# Antibody Fv substitutions against a bacterial UPF0033 domain-containing protein

The target was a bacterial UPF0033 domain-containing protein, possibly one domain of a longer chain.

Target sequence: MTTPQMDITGDVCPMTFVKVKMGLQRVPPLGTLTVRLKEEALKNVISSLKTEGHRVTNVSREEGNFLLEVTKAG

Starting Fv: VH: QVQLQQSGPRLVRPSQTLSLTCAISGDSISSSLDWWSWIRQSPSRGLEWLGRTLYIFGDINKYAVSVESRITVNPDTSRNQFTLQLNSVTPEDTALYYCARTRLSRSGGDYFDYWGQGTLVTVSS VL: QSALTQPASVSGSPGQSITISCTGTSSDVGRGNRVHWYQQHPDKAPKVLLYEVSKRPSGVSSRFSGSKSGNTASLTISGLQAEDQADYHCQSLDKNNNIVFGGGTKLTVL

Structure prediction before any mutation:
């Protein structure tokens, strides 16, 4: 089991992306953030990250949830 | 039952682009949360994973380091298929090419549970 | 050098048990990266045989079993049968989470 830097499985949209955006503020440019989230949050979080110029570099399944790897815009 | 059907040319000249298509039936590339991969096999290098795509609000791709400067894998959600383009081929790209579904397991392991029939591509003058 | 090392060939007689090894490093298999196994008959695509070290997909005989210890995963085939003659490939993730295959093992049934 991978230990994520952030776990938002207890949140609902739009708070899911808000928390990811806040977490990214502490990440250096081109740095990475790993996030655990529910399936229903995937589309909205990924869409919002891409719209803000960040890259989603991996998505994997983890015990009924998902682990998302994000690279912050430069 | 998921089936992967490959198509594309079997002979490619050096410096040209190798292009292959994998058509999916029994599953949906636009609604699946699984990855879709290209893998090749040669006598000298065995099985080599080349790259994969996941479609979720656009595509997310990952490529093997050995080909990342030359490869593109694209989903085509309207036709329920995905493609391989490998640019600037040399005879070393001669191989049997497969497409495969990459199944994500609950424990974070990735494996290939359905494979296309294979396409032998020869790169030769 | 391949990231996963398999013997080039193994052989056995009908009814015997054989084991095929797949050795990685402490940075991949040894740190817990899962190992999967594929069977490939001549002129056919590979077919998943075992996943996550030891799990069998529906339709795969219980004669096929898997284990892992340290840096090495093992595929054991008991009650060897003529149709088991094939190539066997292991697959895992390397230290950078890239998908890698072993070099393959040709099993000959004598």
């Amino acid at each position: 089991m991978t230990t994520p830097q952030m776990d938002i499985t207890g949140d609902v949209c739009p708070m899911t992306f808000v928390k990811v955006k806040m977490g990214l503020q502490r990440v250096p440019p081109l740095g990475t953030l790993t996030v655990r989230l529910k399936e229903e949050a995937l589309k909205n979080v990924i869409s919002s990250l891409k719209t803000e110029g960040h890259r989603v570099t991996n998505v994997s399944r983890e015990e009924g949830n998902f682990l998302l790897e994000v690279t912050k815009a430069g | 039952q998921v089936q992967l059907q490959q198509s594309g040319p079997r002979l490619v000249r050096p410096s040209q682009t190798l292009s292959l298509t994998c058509a999916i039936s029994g599953d949906s590339i636009s609604s699946s949360l699984d990855w879709w991969s290209w893998i090749r096999q040669s006598p000298s290098r065995g099985l080599e994973w080349l790259g994969r795509t996941l479609y979720i609000f656009g595509d997310i791709n990952k490529y093997a380091v050995s080909v990342e400067s030359r490869i593109t894998v694209n989903p085509d959600t309207s036709r329920n298929q995905f493609t391989l383009q490998l640019n600037s081929v040399t005879p070393e790209d001669t191989a049997l090419y497969y497409c495969a579904r990459t199944r994500l397991s609950r424990s974070g392991g990735d494996y290939f549970d359905y494979w296309g029939q294979g396409t032998l591509v020869t790169v030769s003058s | 050098q391949s990231a996963l090392t398999q013997p080039a060939s193994v052989s056995g007689s009908p009814g015997q048990s054989i084991t095929i090894s797949c050795t990685g490093t402490s940075s991949d298999v040894g740190r817990g990266n899962r190992v999967h196994w594929y069977q490939q008959h001549p002129d056919k695509a590979p077919k998943v045989l075992l996943y996550e070290v030891s799990k069998r997909p529906s339709g795969v005989s219980s004669r096929f079993s898997g284990s892992k210890s340290g840096n090495t995963a093992s595929l054991t085939i008991s009650g060897l049968q003529a149709e088991d003659q094939a190539d066997y490939h292991c697959q895992s993730l390397d230290k950078n989470n890239n998908i890698v295959f072993g070099g393959g093992t040709k099993l000959t049934v004598l």

The target site comprised helical residues (Glu39, Leu42, Lys43, Ile46, Ser47, Lys50), strand residues (Val56 to Glu62, Phe66) and a loop (Glu63, Gly64). Numbering ran sequentially along each chain, without an antibody scheme. All structures, and all effects on binding, were computed rather than measured. Each candidate was built on and compared with the best design so far, called the template, which only an improvement replaced.

## Heavy-chain p.Leu33Lys and p.Arg106Lys

Leu33 in CDR-H1 rested against target Glu39, Leu42 and Phe66, while Arg106 in CDR-H3 grazed target Arg61 and Glu62. The substitutions yielded a candidate predicted to grip less firmly than the template. It could not be placed reliably, so its contacts were unknown. Putting a charge against two hydrophobic residues may have been costly.

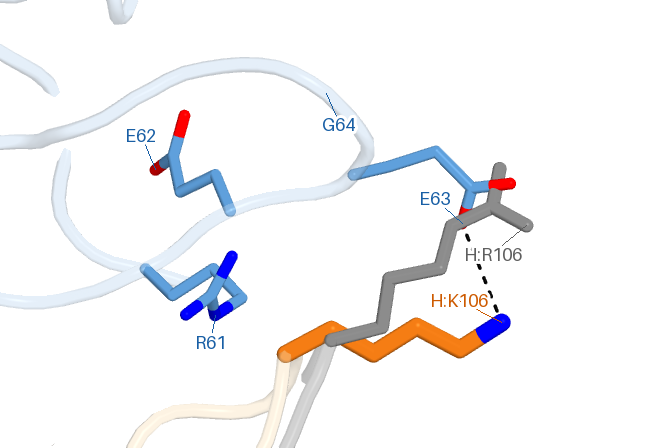
Heavy-chain p.Arg106Lys near target Arg61 to Gly64, with the old side chain gray, the new one orange and target residues blue. Each close-up shows one of several predicted models, with close polar atoms joined by dashes; the text follows the consensus of the predictions, so the two can differ.

## Heavy-chain p.Leu104Gly

Leu104 in CDR-H3 lay against target Ser60. The glycine variant was predicted to associate about as readily as the template, which was retained. Gly104 only brushed target Arg61, suggesting that the leucine side chain had contributed little.

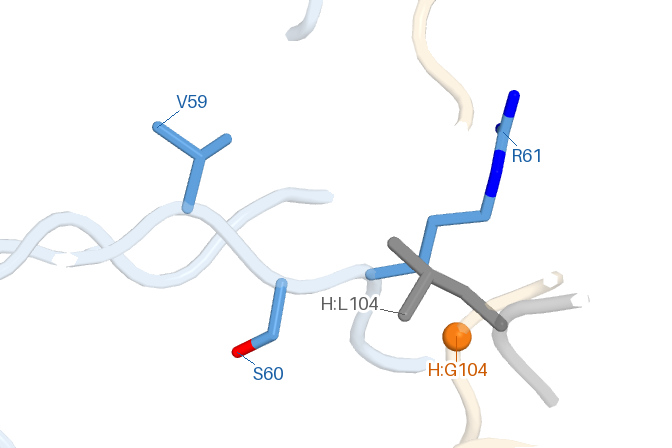
Heavy-chain p.Leu104Gly beside target Val59, Ser60 and Arg61.

## Heavy-chain p.Arg52Leu and p.Arg106His

Arg52 in CDR-H2 hydrogen-bonded to target Asn58, and heavy-chain Arg106 skimmed target Arg61 and Glu62. This candidate was predicted to be a poorer binder than the template. No dependable binding geometry emerged. Leucine cannot form arginine's side-chain hydrogen bond, a possible cause, although the substitutions were not separated.

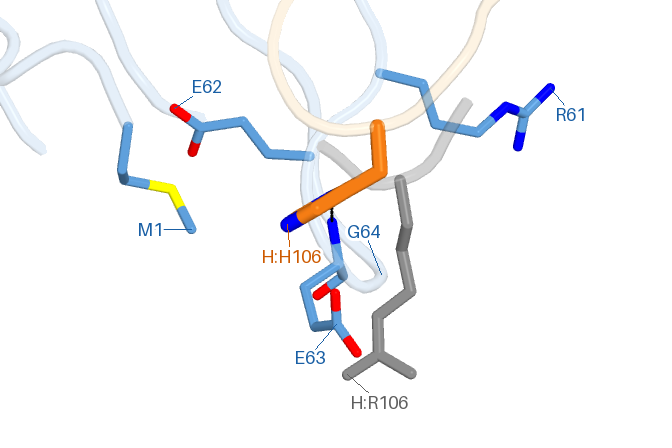
Heavy-chain p.Arg106His near target Met1 and Arg61 to Gly64.

## Heavy-chain p.Ile56Val and p.Leu104His

Ile56 in CDR-H2 touched target Leu42 and Ile46, and heavy-chain Leu104 touched target Ser60. The modelled grip neither tightened nor loosened, and the template stood. Val56 kept target Ile46, lost Leu42 and gained a backbone hydrogen bond to Lys50. His104 hydrogen-bonded to target Asn58, Ser60 and, backbone to backbone, Arg61, while heavy-chain Arg52 lost its bond to Asn58. Gains and losses perhaps cancelled.

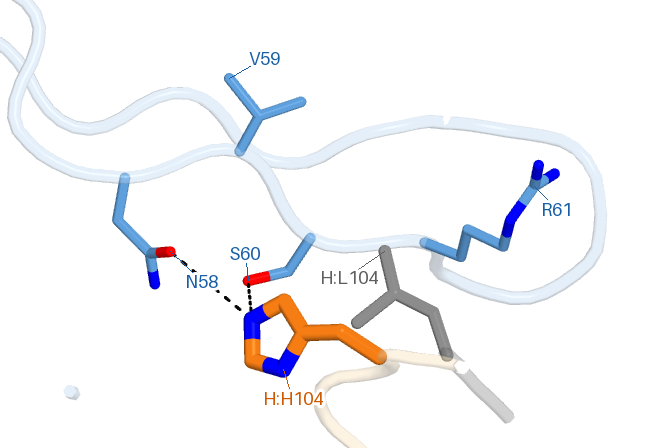
Heavy-chain p.Leu104His beside target Asn58 to Arg61.

## Heavy-chain p.Phe57Val and p.Ile60Lys

In CDR-H2, Phe57 lay against target Lys43 and Ser47, its backbone bonding to Lys50, while Ile60 covered target Val56 and Thr57. The pair produced a binder expected to hold the target less firmly than the template did. Its position on the target was uncertain. A lysine replacing nonpolar packing on the strand was one plausible liability.

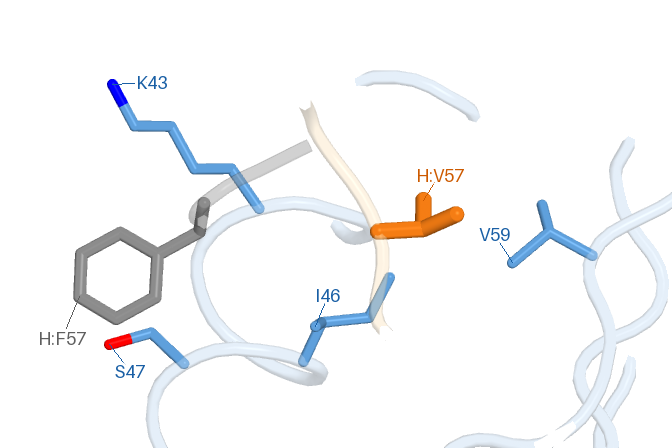
Heavy-chain p.Phe57Val, overlaid on the template's pose, with target Lys43, Ile46, Ser47 and Val59.

## Heavy-chain p.Arg106Asp and light-chain p.Asn97His

Heavy-chain Arg106 made only glancing contact with target Arg61 and Glu62, and light-chain Asn97 in CDR-L3 had no consistent partner. This variant was predicted to associate more readily and became the template.

Asp106 formed a salt bridge with target Arg61, packed against Glu63, and hydrogen-bonded to the backbones of Glu63 and Gly64. Heavy-chain Trp35 gained packing against target Val59. Light-chain His97 made no lasting contact, so removing a positive charge beside Arg61 seemed the likelier cause, though it was not isolated.

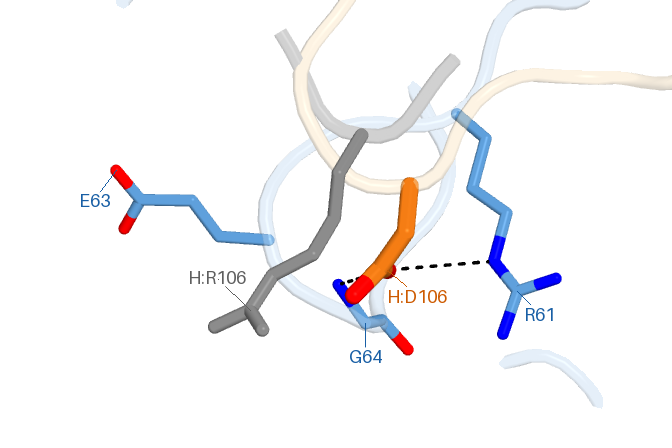
Heavy-chain p.Arg106Asp beside target Arg61, Glu63 and Gly64.

## Heavy-chain p.Leu33Ile and p.Asp106Arg

In the new template, heavy-chain Leu33 touched only target Glu39, and Asp106 engaged target Arg61, Glu63 and Gly64. The candidate was computed to be a poorer binder and was dropped. Ile33 additionally reached target Leu42 and Phe66, but Arg106 kept only the backbone bond with Glu63, and heavy-chain Trp35 and Phe57 lost some packing. Renewed repulsion from Arg61 may have outweighed the added contacts.

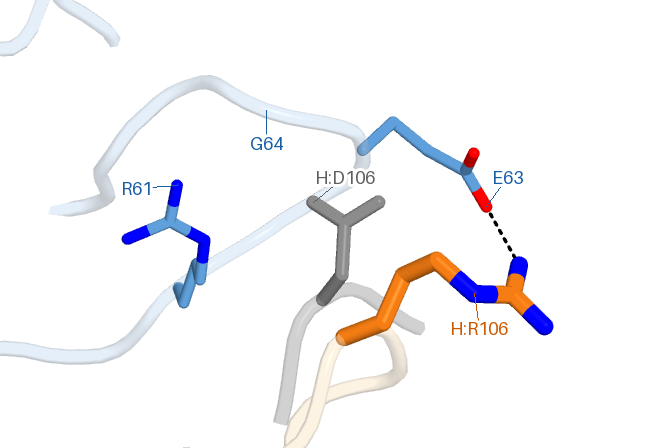
Heavy-chain p.Asp106Arg beside target Arg61, Glu63 and Gly64.

## Heavy-chain p.Ile56Tyr and p.Leu104Ile

Heavy-chain Ile56 sat against target Leu42, Lys43 and Ile46, and Leu104 against target Ser60, Arg61 and Phe66. The predicted grip loosened relative to the template. Tyr56 retained only Lys43, Ile104 lost Phe66, and heavy-chain Phe57 moved onto target Leu42, Ile46 and Val59. The bulky ring and the β-branched isoleucine may each have fitted these hydrophobic surfaces poorly.

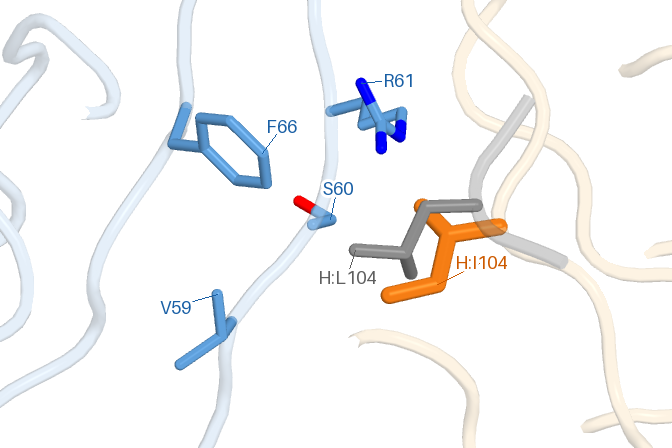
Heavy-chain p.Leu104Ile with target Val59, Ser60, Arg61 and Phe66.

## Heavy-chain p.Arg52His

Heavy-chain Arg52 still hydrogen-bonded to target Asn58. Histidine gave a binder predicted to grip less firmly than the template. His52 had no stable contact, probably because it was too short to reach Asn58. This single substitution supported a role for a long hydrogen-bond donor here.

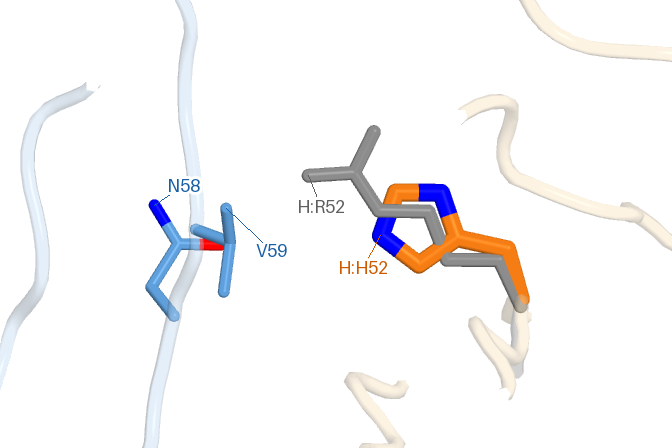
Heavy-chain p.Arg52His near target Asn58 and Val59.

## Heavy-chain p.Asp106Ser

Heavy-chain Asp106 paired with target Arg61 and contacted Glu63 and Gly64. The serine variant was expected to associate as readily as the template, which was kept. Ser106 made a backbone bond with Arg61, and heavy-chain Asp34 took over the salt bridge. That exchange may have compensated, or avoiding arginine at 106 may have mattered more than having an acid there.

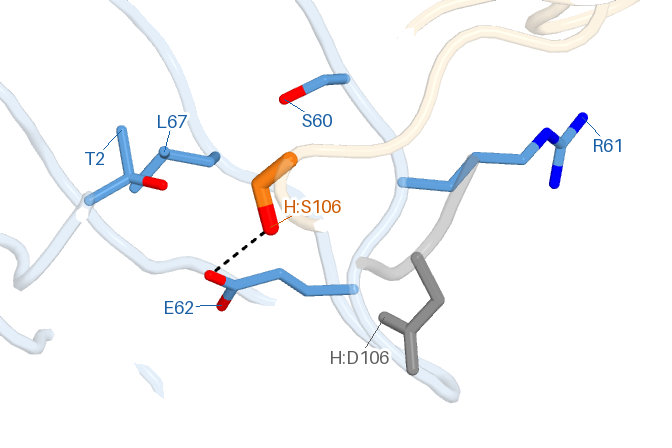
Heavy-chain p.Asp106Ser, with the template overlaid on the new pose, near target Thr2, Ser60 to Glu62 and Leu67.

## Heavy-chain p.Leu33Ile and p.Phe57Ala

Heavy-chain Leu33 touched target Glu39, while Phe57 leaned on target Ser47 and Lys50 and bonded to the latter through its backbone. This candidate was predicted to be a better binder and became the template.

Ile33 again added target Leu42 and Phe66. Ala57 kept the backbone bond and fitted against target Ile46 and Ser47, so the ring appeared dispensable. Heavy-chain Asp106 exchanged its salt bridge with target Arg61 for packing. Broader hydrophobic contact at 33 may have helped, which would implicate Arg106 in the earlier p.Leu33Ile result, but neither substitution was tested alone.

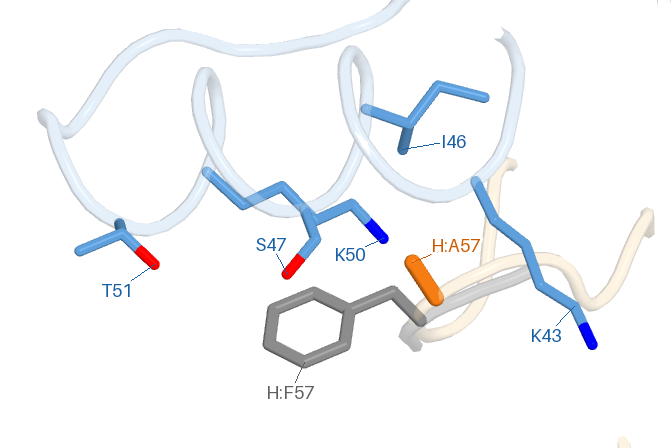
Heavy-chain p.Phe57Ala with target Lys43, Ile46, Ser47 and Lys50.

## Heavy-chain p.Leu104Met

Heavy-chain Leu104 now touched only target Phe66. With methionine the modelled grip tightened, and the substitution was carried forward. Met104 spanned target Val59, Ser60, Arg61 and Phe66, although heavy-chain Asp106 lost some contacts with the target loop. The longer, unbranched side chain probably followed the strand more closely than leucine, whose removal had earlier made little difference.

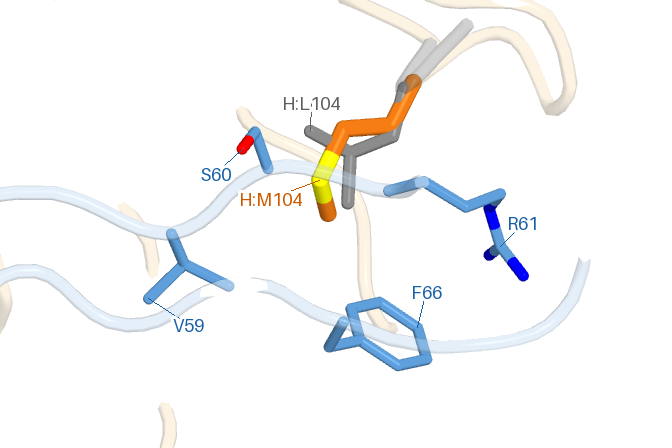
Heavy-chain p.Leu104Met with target Val59, Ser60, Arg61 and Phe66.

## Heavy-chain p.Ile33His and p.Trp35Leu

Heavy-chain Ile33 contacted target Glu39, Leu42 and Phe66, while Trp35, also in CDR-H1, covered target Val59 and hydrogen-bonded to its backbone. The substitutions yielded a binder predicted to grip far less firmly than the template. His33 bonded to Glu39 but left both hydrophobic residues, and Leu35 made no steady contact. Leucine lacks the indole NH, so the pair probably sacrificed a strand anchor as well as nonpolar burial.

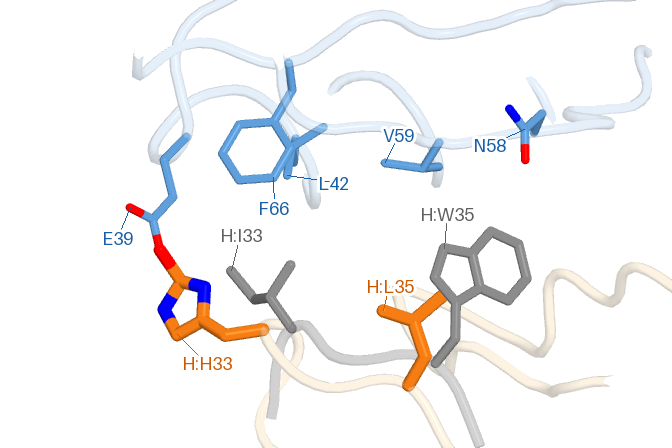
Heavy-chain p.Ile33His and p.Trp35Leu with target Glu39, Leu42, Val59 and Phe66.

## Heavy-chain p.Met104Asp and p.Asp106Tyr

Heavy-chain Met104 lay across target Val59 to Arg61 and Phe66, while Asp106 touched target Arg61 and shared a backbone bond with Glu63. The variant was computed to associate far less readily than the template. Asp104 kept only Ser60, and Tyr106 shifted to target Thr2 and Leu67, its backbone now bonding with Arg61. A short, charged residue probably suited the partly hydrophobic patch poorly, and tyrosine may have displaced CDR-H3.

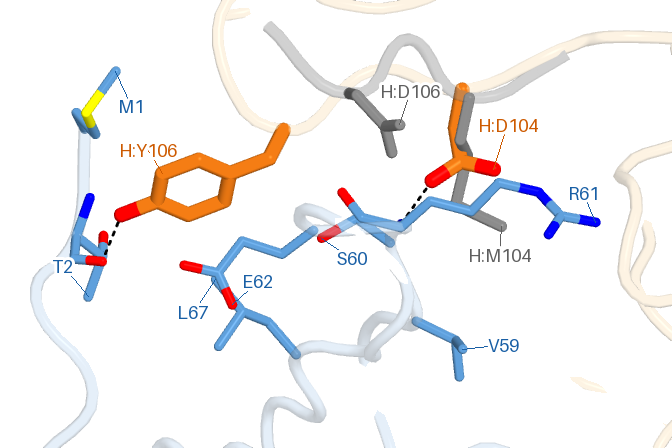
Heavy-chain p.Met104Asp and p.Asp106Tyr, with the template overlaid on the new pose, near target Thr2, Val59 to Glu62 and Leu67.

## Heavy-chain p.Gly58Asn and p.Ser105Gly

Gly58 in CDR-H2 grazed target Lys50, and Ser105 in CDR-H3 grazed target Arg61. The predicted grip loosened greatly relative to the template. Both new residues also made only marginal contacts, which did not explain the loss. However, heavy-chain Trp35 and Arg52 lost their bonds to target Val59 and Asn58, respectively. Removing one glycine and adding another may have reshaped the binder's loops.

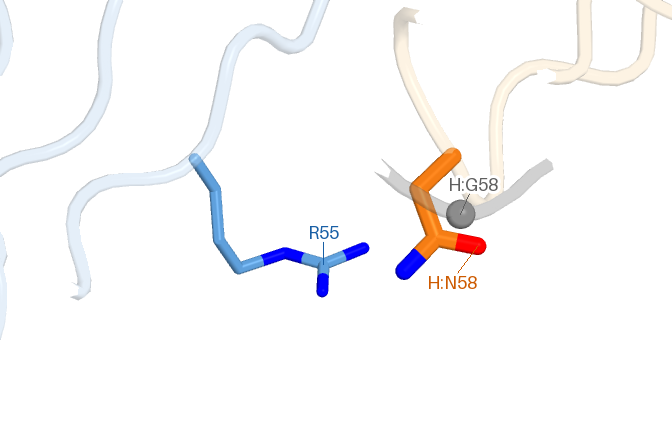
Heavy-chain p.Gly58Asn, with the template overlaid on the new pose, near target Arg55.

## Heavy-chain p.Ile60Leu and p.Ser105Leu

Heavy-chain Ile60 bridged target Ile46 and Val56, while Ser105 lightly touched target Arg61. The candidate was predicted to be a much poorer binder than the template. Leu60 left the helix, lying along target Val56 to Asn58, and Leu105 stayed peripheral. Heavy-chain Trp35 lost its hold on target Val59, and heavy-chain Ile33 lost target Leu42. Either altered branching or added bulk may have unseated these neighbours.

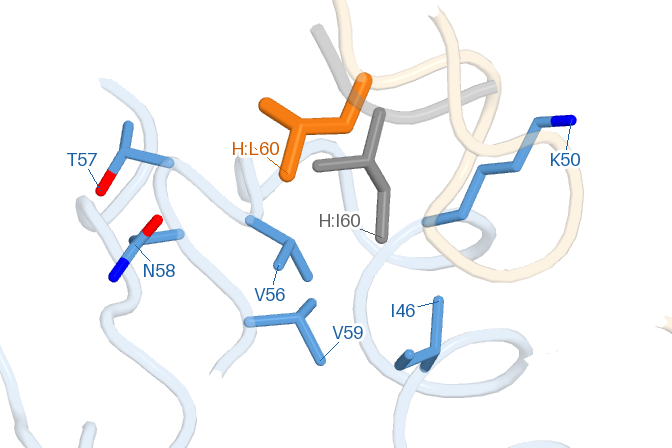
Heavy-chain p.Ile60Leu with target Ile46, Lys50 and Val56 to Val59.

## Heavy-chain p.Asp59Pro

Asp59 in CDR-H2 hydrogen-bonded to target Lys50 through its backbone. Proline gave a binder expected to grip just as firmly as the template, and was not adopted. Pro59 preserved the bond and heavy-chain Gly58 added another, suggesting that the main chain mattered more here than the acidic group.

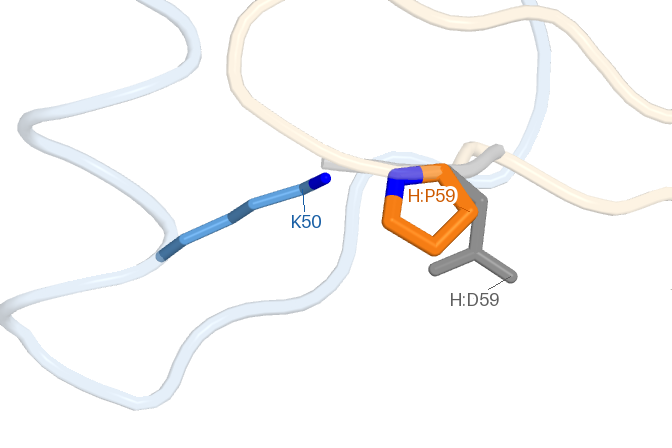
Heavy-chain p.Asp59Pro beside target Lys50.

## Heavy-chain p.Asp34Asn

Asp34 in CDR-H1 had no persistent target contact in the template. The asparagine variant was predicted to associate equally readily, leaving the template unchanged. Asn34 also lacked a partner, which probably explained why losing the charge mattered little.

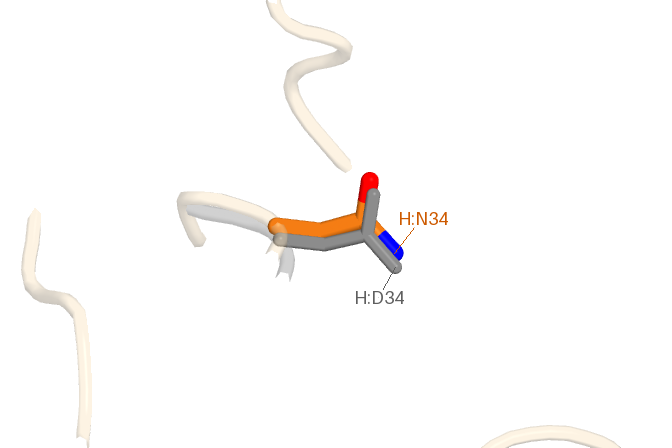
Heavy-chain p.Asp34Asn, with no target residue close enough to be drawn.

## The final design and what the predictions favored

The best design combined heavy-chain p.Leu33Ile, p.Phe57Ala, p.Leu104Met and p.Arg106Asp with light-chain p.Asn97His. It was predicted to bind far better than the starting Fv, with moderate confidence in the modelled interface.

Final Fv: VH: QVQLQQSGPRLVRPSQTLSLTCAISGDSISSSIDWWSWIRQSPSRGLEWLGRTLYIAGDINKYAVSVESRITVNPDTSRNQFTLQLNSVTPEDTALYYCARTRMSDSGGDYFDYWGQGTLVTVSS VL: QSALTQPASVSGSPGQSITISCTGTSSDVGRGNRVHWYQQHPDKAPKVLLYEVSKRPSGVSSRFSGSKSGNTASLTISGLQAEDQADYHCQSLDKNHNIVFGGGTKLTVL

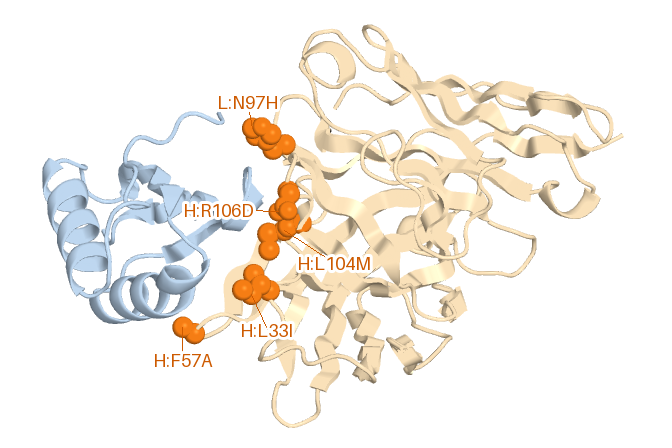
The final complex, with the target pale blue, the binder pale orange and side chains differing from the start as orange spheres.

The predictions favored an interface carried by the heavy chain. Aliphatic residues covered the target's hydrophobic surface: Ile33 on target Leu42 and Phe66, Leu54 on target Val59, Ile56 on target Leu42 and Ile46, and Ile60 between target Ile46 and Val56. Flexible, nonpolar Met104 along the strand was the only improvement isolated by a single substitution.

Heavy-chain Trp35 and Arg52 supplied hydrogen-bond donors for the target Val59 backbone and Asn58. Target Lys50 was held by the CDR-H2 backbone, so alanine sufficed at heavy-chain 57 and proline was tolerated at 59. At heavy-chain 106, a small acidic or polar residue suited the surroundings of target Arg61.

The predictions disfavored shortening heavy-chain Arg52. Less certainly, because the evidence came from paired substitutions, they also disfavored positive charge at heavy-chain 106, charged or polar residues at 33 and 60, an acid at 104, an aromatic ring at 56, and any change that removed Trp35 or pulled it from the target strand.